# Side-chain replacements in a minibinder against ribonuclease BN

The starting design was a 63-residue minibinder against ribonuclease BN from *Clostridium acetobutylicum*. All structures and binding effects here were computed, not measured.

Target (possibly one domain of the protein): MINFVGIGSAFNTALGNNSGVIKRETSMILIDCGGTVFDRLKKSGLLSDITTLHIIITHTHPDHVGSLGDLIFYCYYKLKVKPIIYFPENNVLMKLFSVVGVKENQYNLKTSMKNQVWDKNLGDYIIEFFPSSHTKSIPAFGFY

Starting binder: QRLRHFRVTDERRAQAMMAEARRRFADEDILFVFDGEYYDVYVDEDASDELVAAIRRNGYVEV

The binder's second strand paired with the target's Ser19 to Lys23 strand through backbone hydrogen bonds from Phe32 and Phe34. On one side, its first helix lay against the target's Phe11, Leu15 and Gly16. On the other, binder Leu3, Asp29, Leu31, Tyr42 and Asp44 met the target helix carrying Arg40. Each variant was compared with the baseline, the best design up to that point.

## Leu31Lys

The complex with Leu31Lys was predicted to be far looser than with the starting design. Binder Leu31, in the pairing strand, had packed against the target's Val21 and Arg40, and the variant had no reliable placement. Lysine probably put a positive charge in a sheltered spot beside another one.

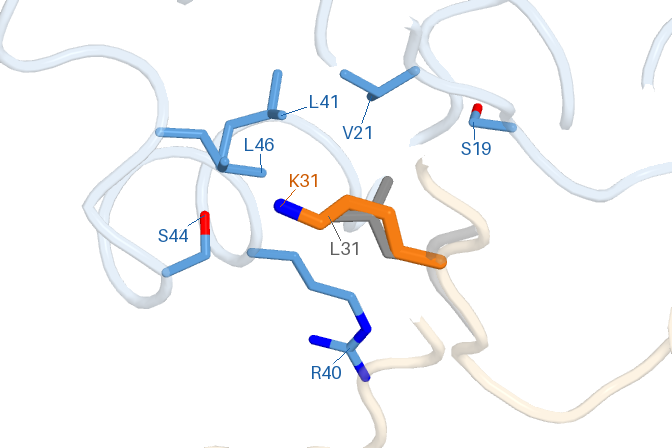
Leu31Lys laid onto the earlier pose near target Val21 and Arg40, with the old side chain gray, the new one orange and target residues blue. Each close-up shows one of several predicted models, with close polar atoms joined by dashes; the text follows the consensus of the predictions, so the two can differ.

## Arg22Gln

The Arg22Gln variant was predicted to bind better. Both side chains, on the binder's first helix, rested against target Gly16. Elsewhere, binder Gln15 gained a hydrogen bond to the backbone of target Ser9, so the shorter, neutral residue may have let the helix settle differently. This became the baseline.

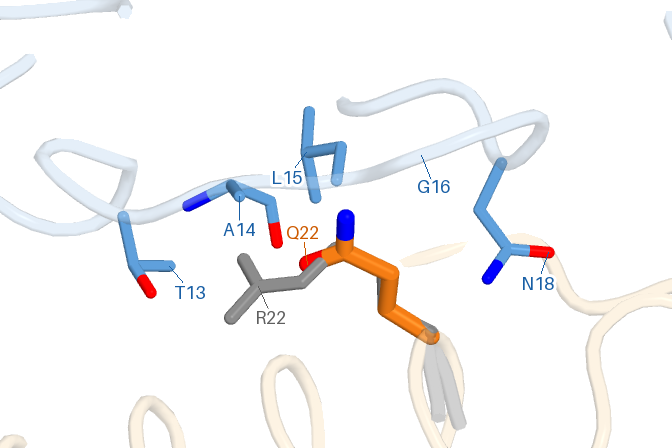
Arg22Gln beside target Leu15, Gly16 and Asn18.

## Asp29Asn

Versus the baseline, Asp29Asn was probably the weaker binder. In this binder loop, asparagine kept the hydrogen bond to target Thr36 and the packing on Thr36 and Arg40, but lost the salt bridge to Arg40. The two side chains are nearly the same shape, which points to the charge.

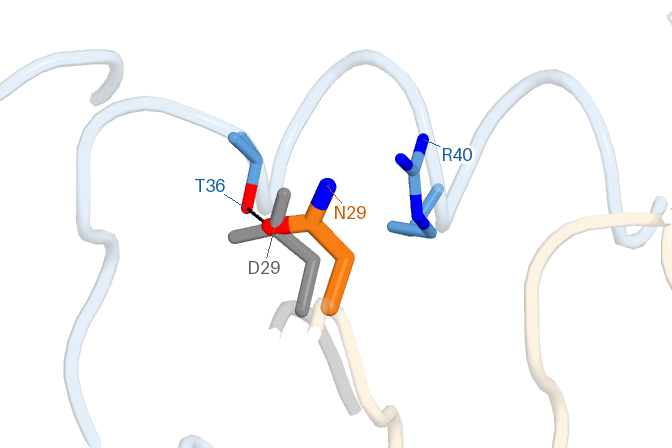
Asp29Asn with target Thr36 and Arg40.

## Ala26Ser, Val33Ala and Asp35Ala

With these replacements, the modelled complex was tighter. Binder Ser26, in a loop, grazed target Asn17. In the pairing strand, Ala33 kept valine's contact with target Val21 but not Leu46, which binder Tyr42 now reached. Ala35 lost a backbone hydrogen bond to target Arg24 and only brushed Lys23. These contacts did not clearly explain the gain. All three replacements were carried forward.

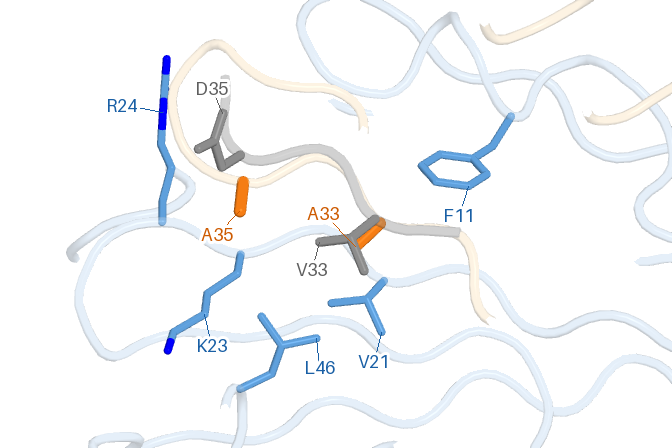
Val33Ala and Asp35Ala near target Val21, Lys23, Arg24 and Leu46.

## Phe34Tyr

The Phe34Tyr variant was expected to bind worse. Like phenylalanine, tyrosine packed on target Phe11 and made backbone hydrogen bonds with Val21 and Lys23. The contacts left the decline unexplained, and the baseline stood.

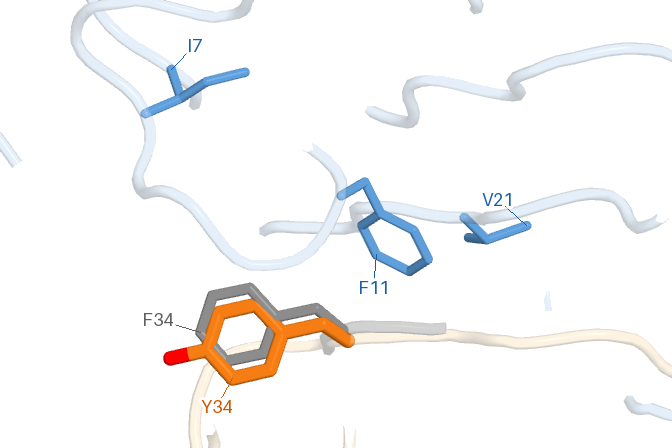
Phe34Tyr among target Ile7, Phe11 and Val21.

## Leu3Phe, His5Val, Phe34Tyr and Tyr39Phe

Against the baseline, this variant was probably the stronger binder. In the binder's first strand, Phe3 kept contact with target Arg40 and Lys43 but left Ser44, while position 5 still had no steady partner. Tyr34 kept its contacts, and Phe39 lost tyrosine's hold on target Ala10.

Nearby, binder Ile30 gained backbone pairing with target Ser19, Asp29 traded packing on Arg40 for a backbone hydrogen bond, and Leu31 shifted from target Leu41 toward Gly20. The longer strand pairing may have helped. The whole set joined the baseline, including a tyrosine that had been unfavorable alone.

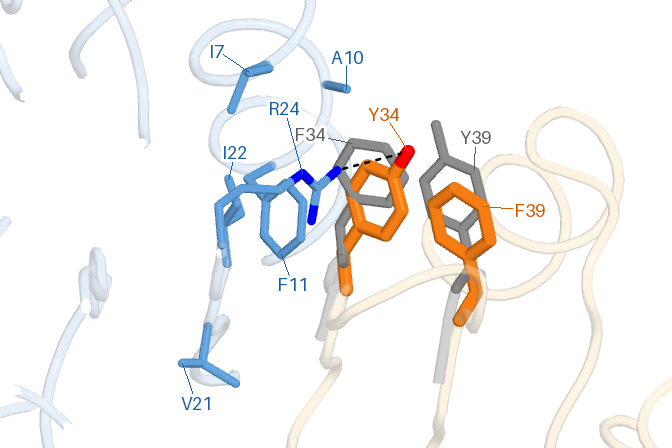
Phe34Tyr and Tyr39Phe near target Ile7, Ala10 and Phe11.

## Leu31Lys and Ala33Ile

This pair was predicted to loosen the complex greatly. Binder Leu31 had lain against target Ser19, Gly20 and Arg40, with Ala33 just reaching Val21. No dependable pose emerged, as with Lys31 alone, so the larger hydrophobic neighbor apparently could not compensate.

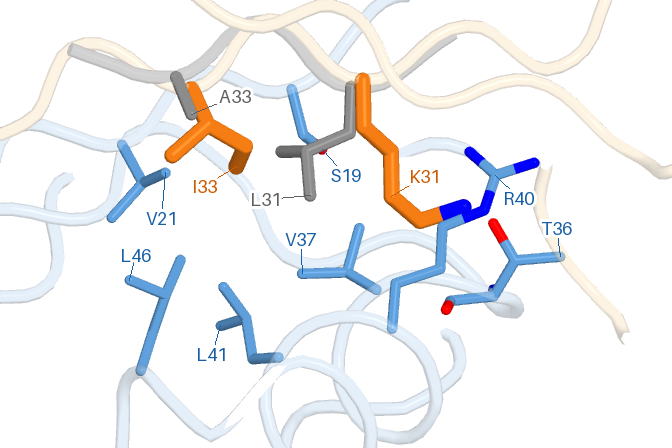
Leu31Lys and Ala33Ile laid onto the earlier pose near target Ser19, Val21 and Arg40.

## Ile30Leu and Val61Thr

This variant was predicted to bind better. At the start of the pairing strand, binder Leu30 kept the packing on target Asn18 and the pairing with Ser19, and added a backbone hydrogen bond to Asn18. Binder Tyr42 exchanged a backbone hydrogen bond to target Arg40 for a hydrogen bond to Ser44. Loop position 61 had no steady contact either way, making leucine the likelier contributor, though it was not tested alone. Both were kept.

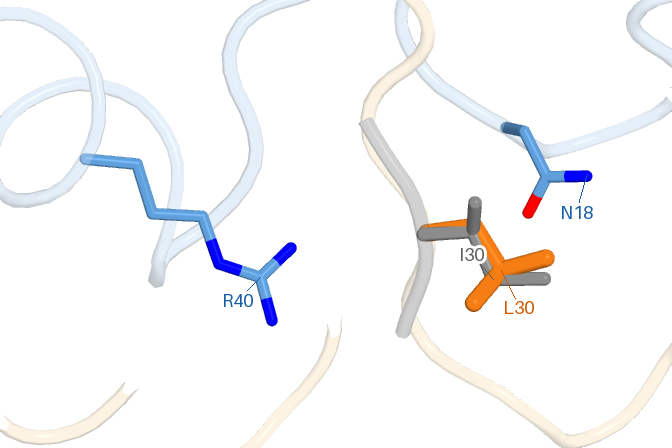
Ile30Leu between target Asn18 and Arg40.

## Phe3Gln, Leu31Gln and Phe32Thr

Relative to the baseline, this was probably a much weaker binder, and it could not be placed with confidence. Binder Phe32 had covered target Phe11, Leu15 and Asn18, while Phe3 and Leu31 both touched Arg40. Polar replacements presumably removed too much hydrophobic surface.

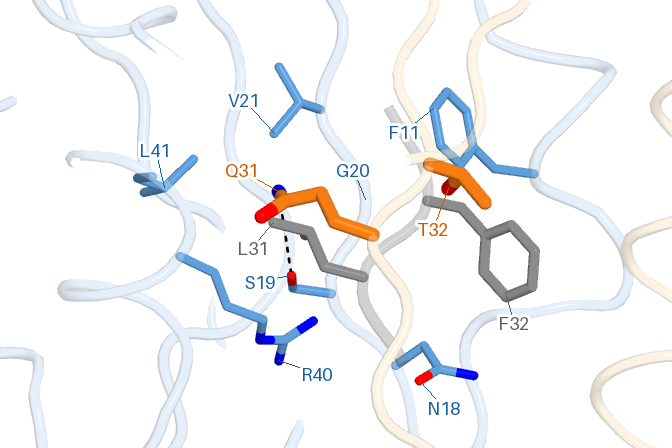
Phe32Thr and Leu31Gln near target Phe11, Asn18 and Arg40.

## Leu31Phe and Tyr42Arg

The computed complex was far looser with these replacements, and its pose was uncertain. Binder Tyr42, in the third strand, had packed on target Arg40 and hydrogen-bonded to Ser44. Arginine there could repel Arg40, and a ring might crowd Leu31's site, but the two effects were not separated.

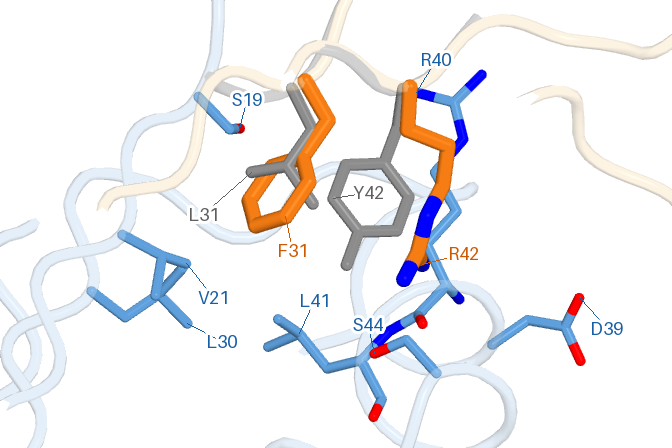
Leu31Phe and Tyr42Arg laid onto the earlier pose near target Val21, Arg40 and Ser44.

## Phe3His, Gln22Met, Leu31Arg and Phe32Tyr

This variant was expected to bind far worse. No trustworthy pose showed what became of the contacts with target Phe11, Gly16 and Arg40. Binder Arg31 was a plausible cause, given the lysine result, although the other replacements may have contributed.

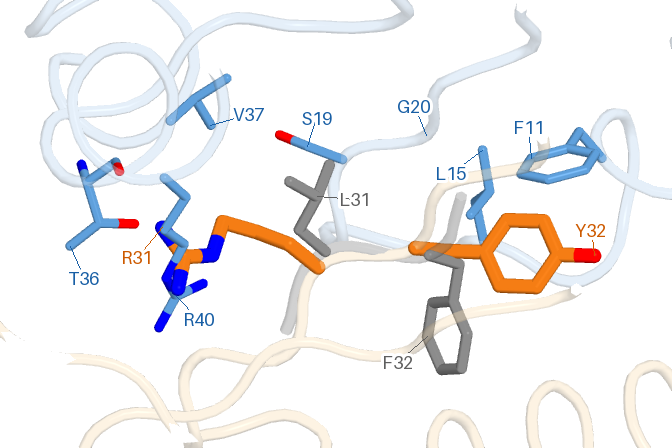
Phe32Tyr and Leu31Arg laid onto the earlier pose near target Phe11, Leu15 and Arg40.

## Asp29Ala and Val43Lys

Versus the baseline, this variant was probably much weaker. Binder Ala29 kept only the backbone hydrogen bond to target Arg40, losing the salt bridge and the Thr36 contacts. In the third strand, Lys43 brought a positive charge close to Arg40, which valine had only grazed. Binder Phe3 and Tyr42 also stopped packing on that arginine.

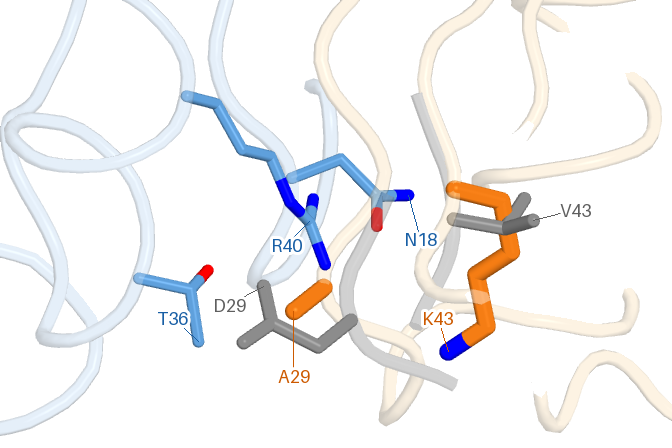
Asp29Ala and Val43Lys near target Thr36 and Arg40.

## Leu31Ile and Phe32Trp

The complex with this pair was predicted to be far looser. Binder Trp32 kept phenylalanine's partners, but Ile31 left target Ser19 and Gly20 for Leu41 while still touching Arg40. Binder Tyr34 lost target Ile7, and Tyr42 lost its Arg40 packing and Ser44 hydrogen bond. Despite some new contacts, the altered shapes seemed to seat the binder less well.

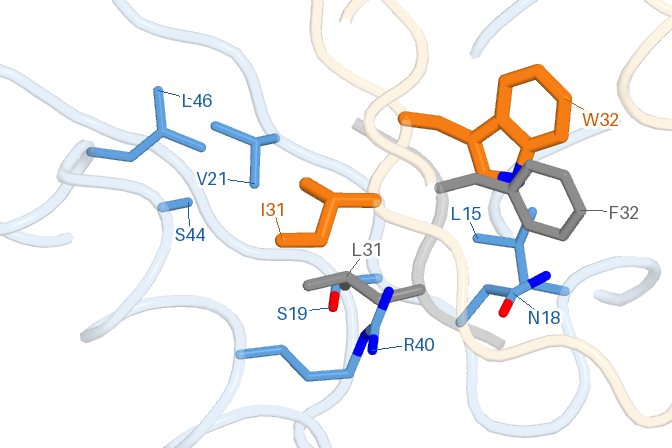
Phe32Trp and Leu31Ile near target Leu15, Ser19 and Arg40.

## Asp29Lys

The Asp29Lys variant was predicted to bind far worse. Lysine lost the salt bridge to target Arg40 and the Thr36 contacts, leaving just the backbone hydrogen bond. Binder Tyr42 also lost its hydrogen bond to target Ser44. As with asparagine, the result suggested that this site favors a negative charge.

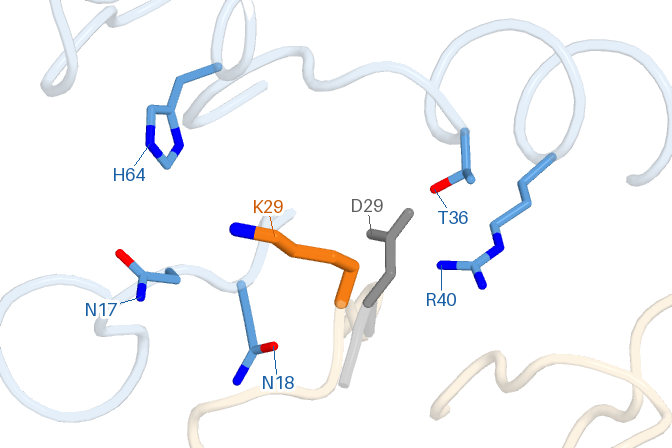
Asp29Lys near target Asn18, Thr36 and Arg40.

## Phe3Leu, Val5His and Leu30Ile

Compared with the baseline, this variant was probably a far weaker binder. All three replacements restored starting residues. Binder Leu3 regained target Ser44 and His5 had no steady contact, but Ile30 lost the backbone bonds to target Asn18 and Ser19. Binder Asp29 lost its backbone bond to target Arg40 too. Isoleucine had paired with Ser19 in an earlier baseline, so the loosening likely depended on the combination.

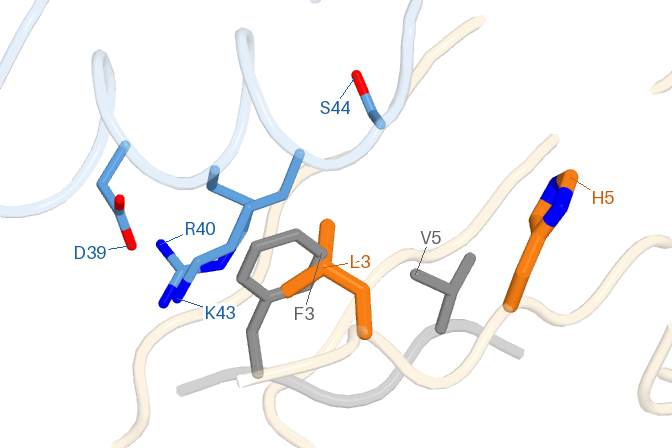
Phe3Leu and Val5His near target Arg40, Lys43 and Ser44.

## Asp29Gln, Leu31Thr, Tyr42Asp and Asp44Glu

With these replacements, the modelled complex was much looser and had no reliable arrangement. All four original binder residues had contacted target Arg40, the two aspartates through salt bridges. Acids at 42 and 44 apparently could not make up for disturbing that cluster.

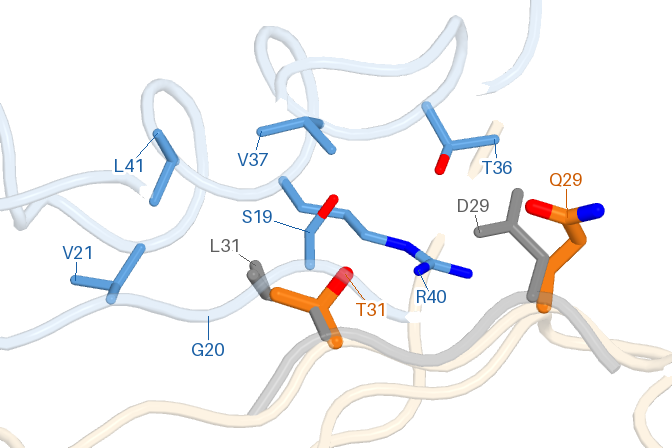
Leu31Thr and Asp29Gln laid onto the earlier pose near target Ser19, Thr36 and Arg40.

## Phe3Trp, Gln22Leu, Asp29Glu and Val43Tyr

This variant was expected to bind much worse. Binder Trp3 kept target Arg40 but lost Lys43, Leu22 moved from target Gly16 to Ala14, and Tyr43 still only skimmed Arg40. Binder Glu29 hydrogen-bonded to target Thr36 but lost the Arg40 salt bridge and approached the negatively charged target Asp63. The longer acid may have overshot its partner.

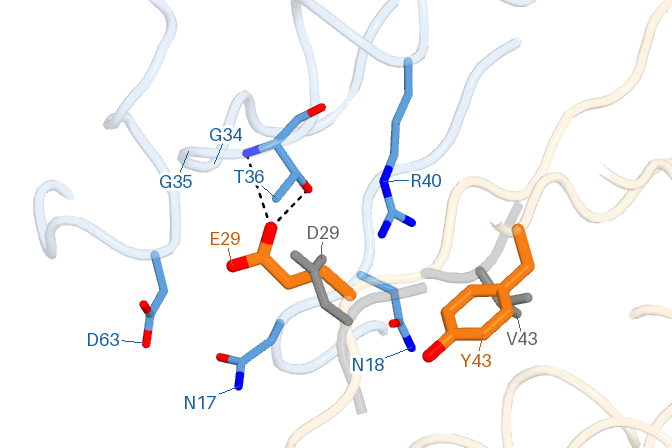
Asp29Glu and Val43Tyr near target Thr36, Arg40 and Asp63.

## Phe3Tyr, Glu11Asp, Gln15Met and Phe32Gly

Versus the baseline, this was probably a far weaker binder, with no credible pose. Binder Glu11 and Gln15, on the first helix, had only brushed target Ala10, while Phe3 had packed on Arg40 and Lys43. Gly32 was the likeliest cause, since it removed the ring lying on target Phe11 and Leu15, and glycine tends to destabilize strands.

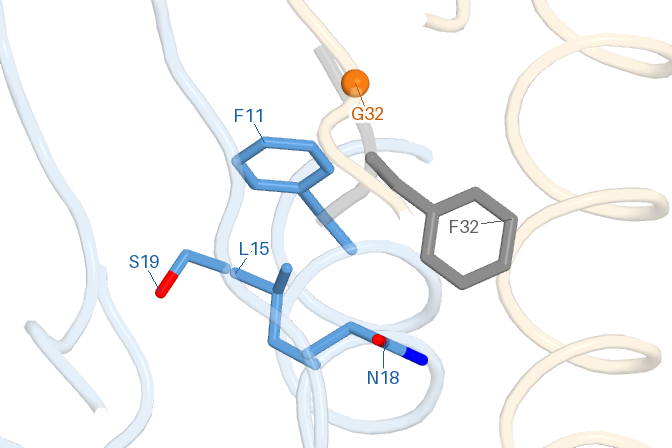
Phe32Gly near target Phe11, Leu15 and Asn18.

## What this target wants from a binder

The best design was the baseline established by Ile30Leu and Val61Thr, which also carried Leu3Phe, His5Val, Arg22Gln, Ala26Ser, Val33Ala, Phe34Tyr, Asp35Ala and Tyr39Phe. It had a confidently modelled interface and was predicted to bind far better than the start.

Final binder: QRFRVFRVTDERRAQAMMAEAQRRFSDEDLLFAYAGEYFDVYVDEDASDELVAAIRRNGYTEV

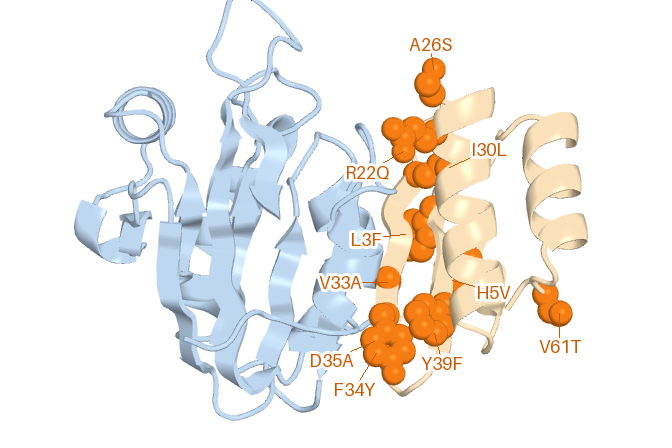
The final complex, with the target pale blue, the binder pale orange and side chains that differ from the start as orange spheres.

The predictions favored a binder strand, positions 30 to 34, hydrogen-bonded along the target's backbone from Asn18 to Lys23. They favored leucine at binder positions 30 and 31, and aromatic rings at 32 and 34 against target Phe11, although Phe32 was only ever replaced alongside other residues. On the helix, glutamine at 22 was preferred to arginine.

Around target Arg40, the predictions favored a short acid at binder position 29, where it also reached target Thr36. The best design completed that cluster with the rings of Phe3 and Tyr42 and a second salt bridge from Asp44, though their separate contributions were not established.

The predictions argued most clearly against removing the negative charge at binder position 29 and against putting lysine at 29 or 31. Grouped replacements also cautioned against positive charges at 42 and 43, and against polar or differently shaped side chains at 31 and 32.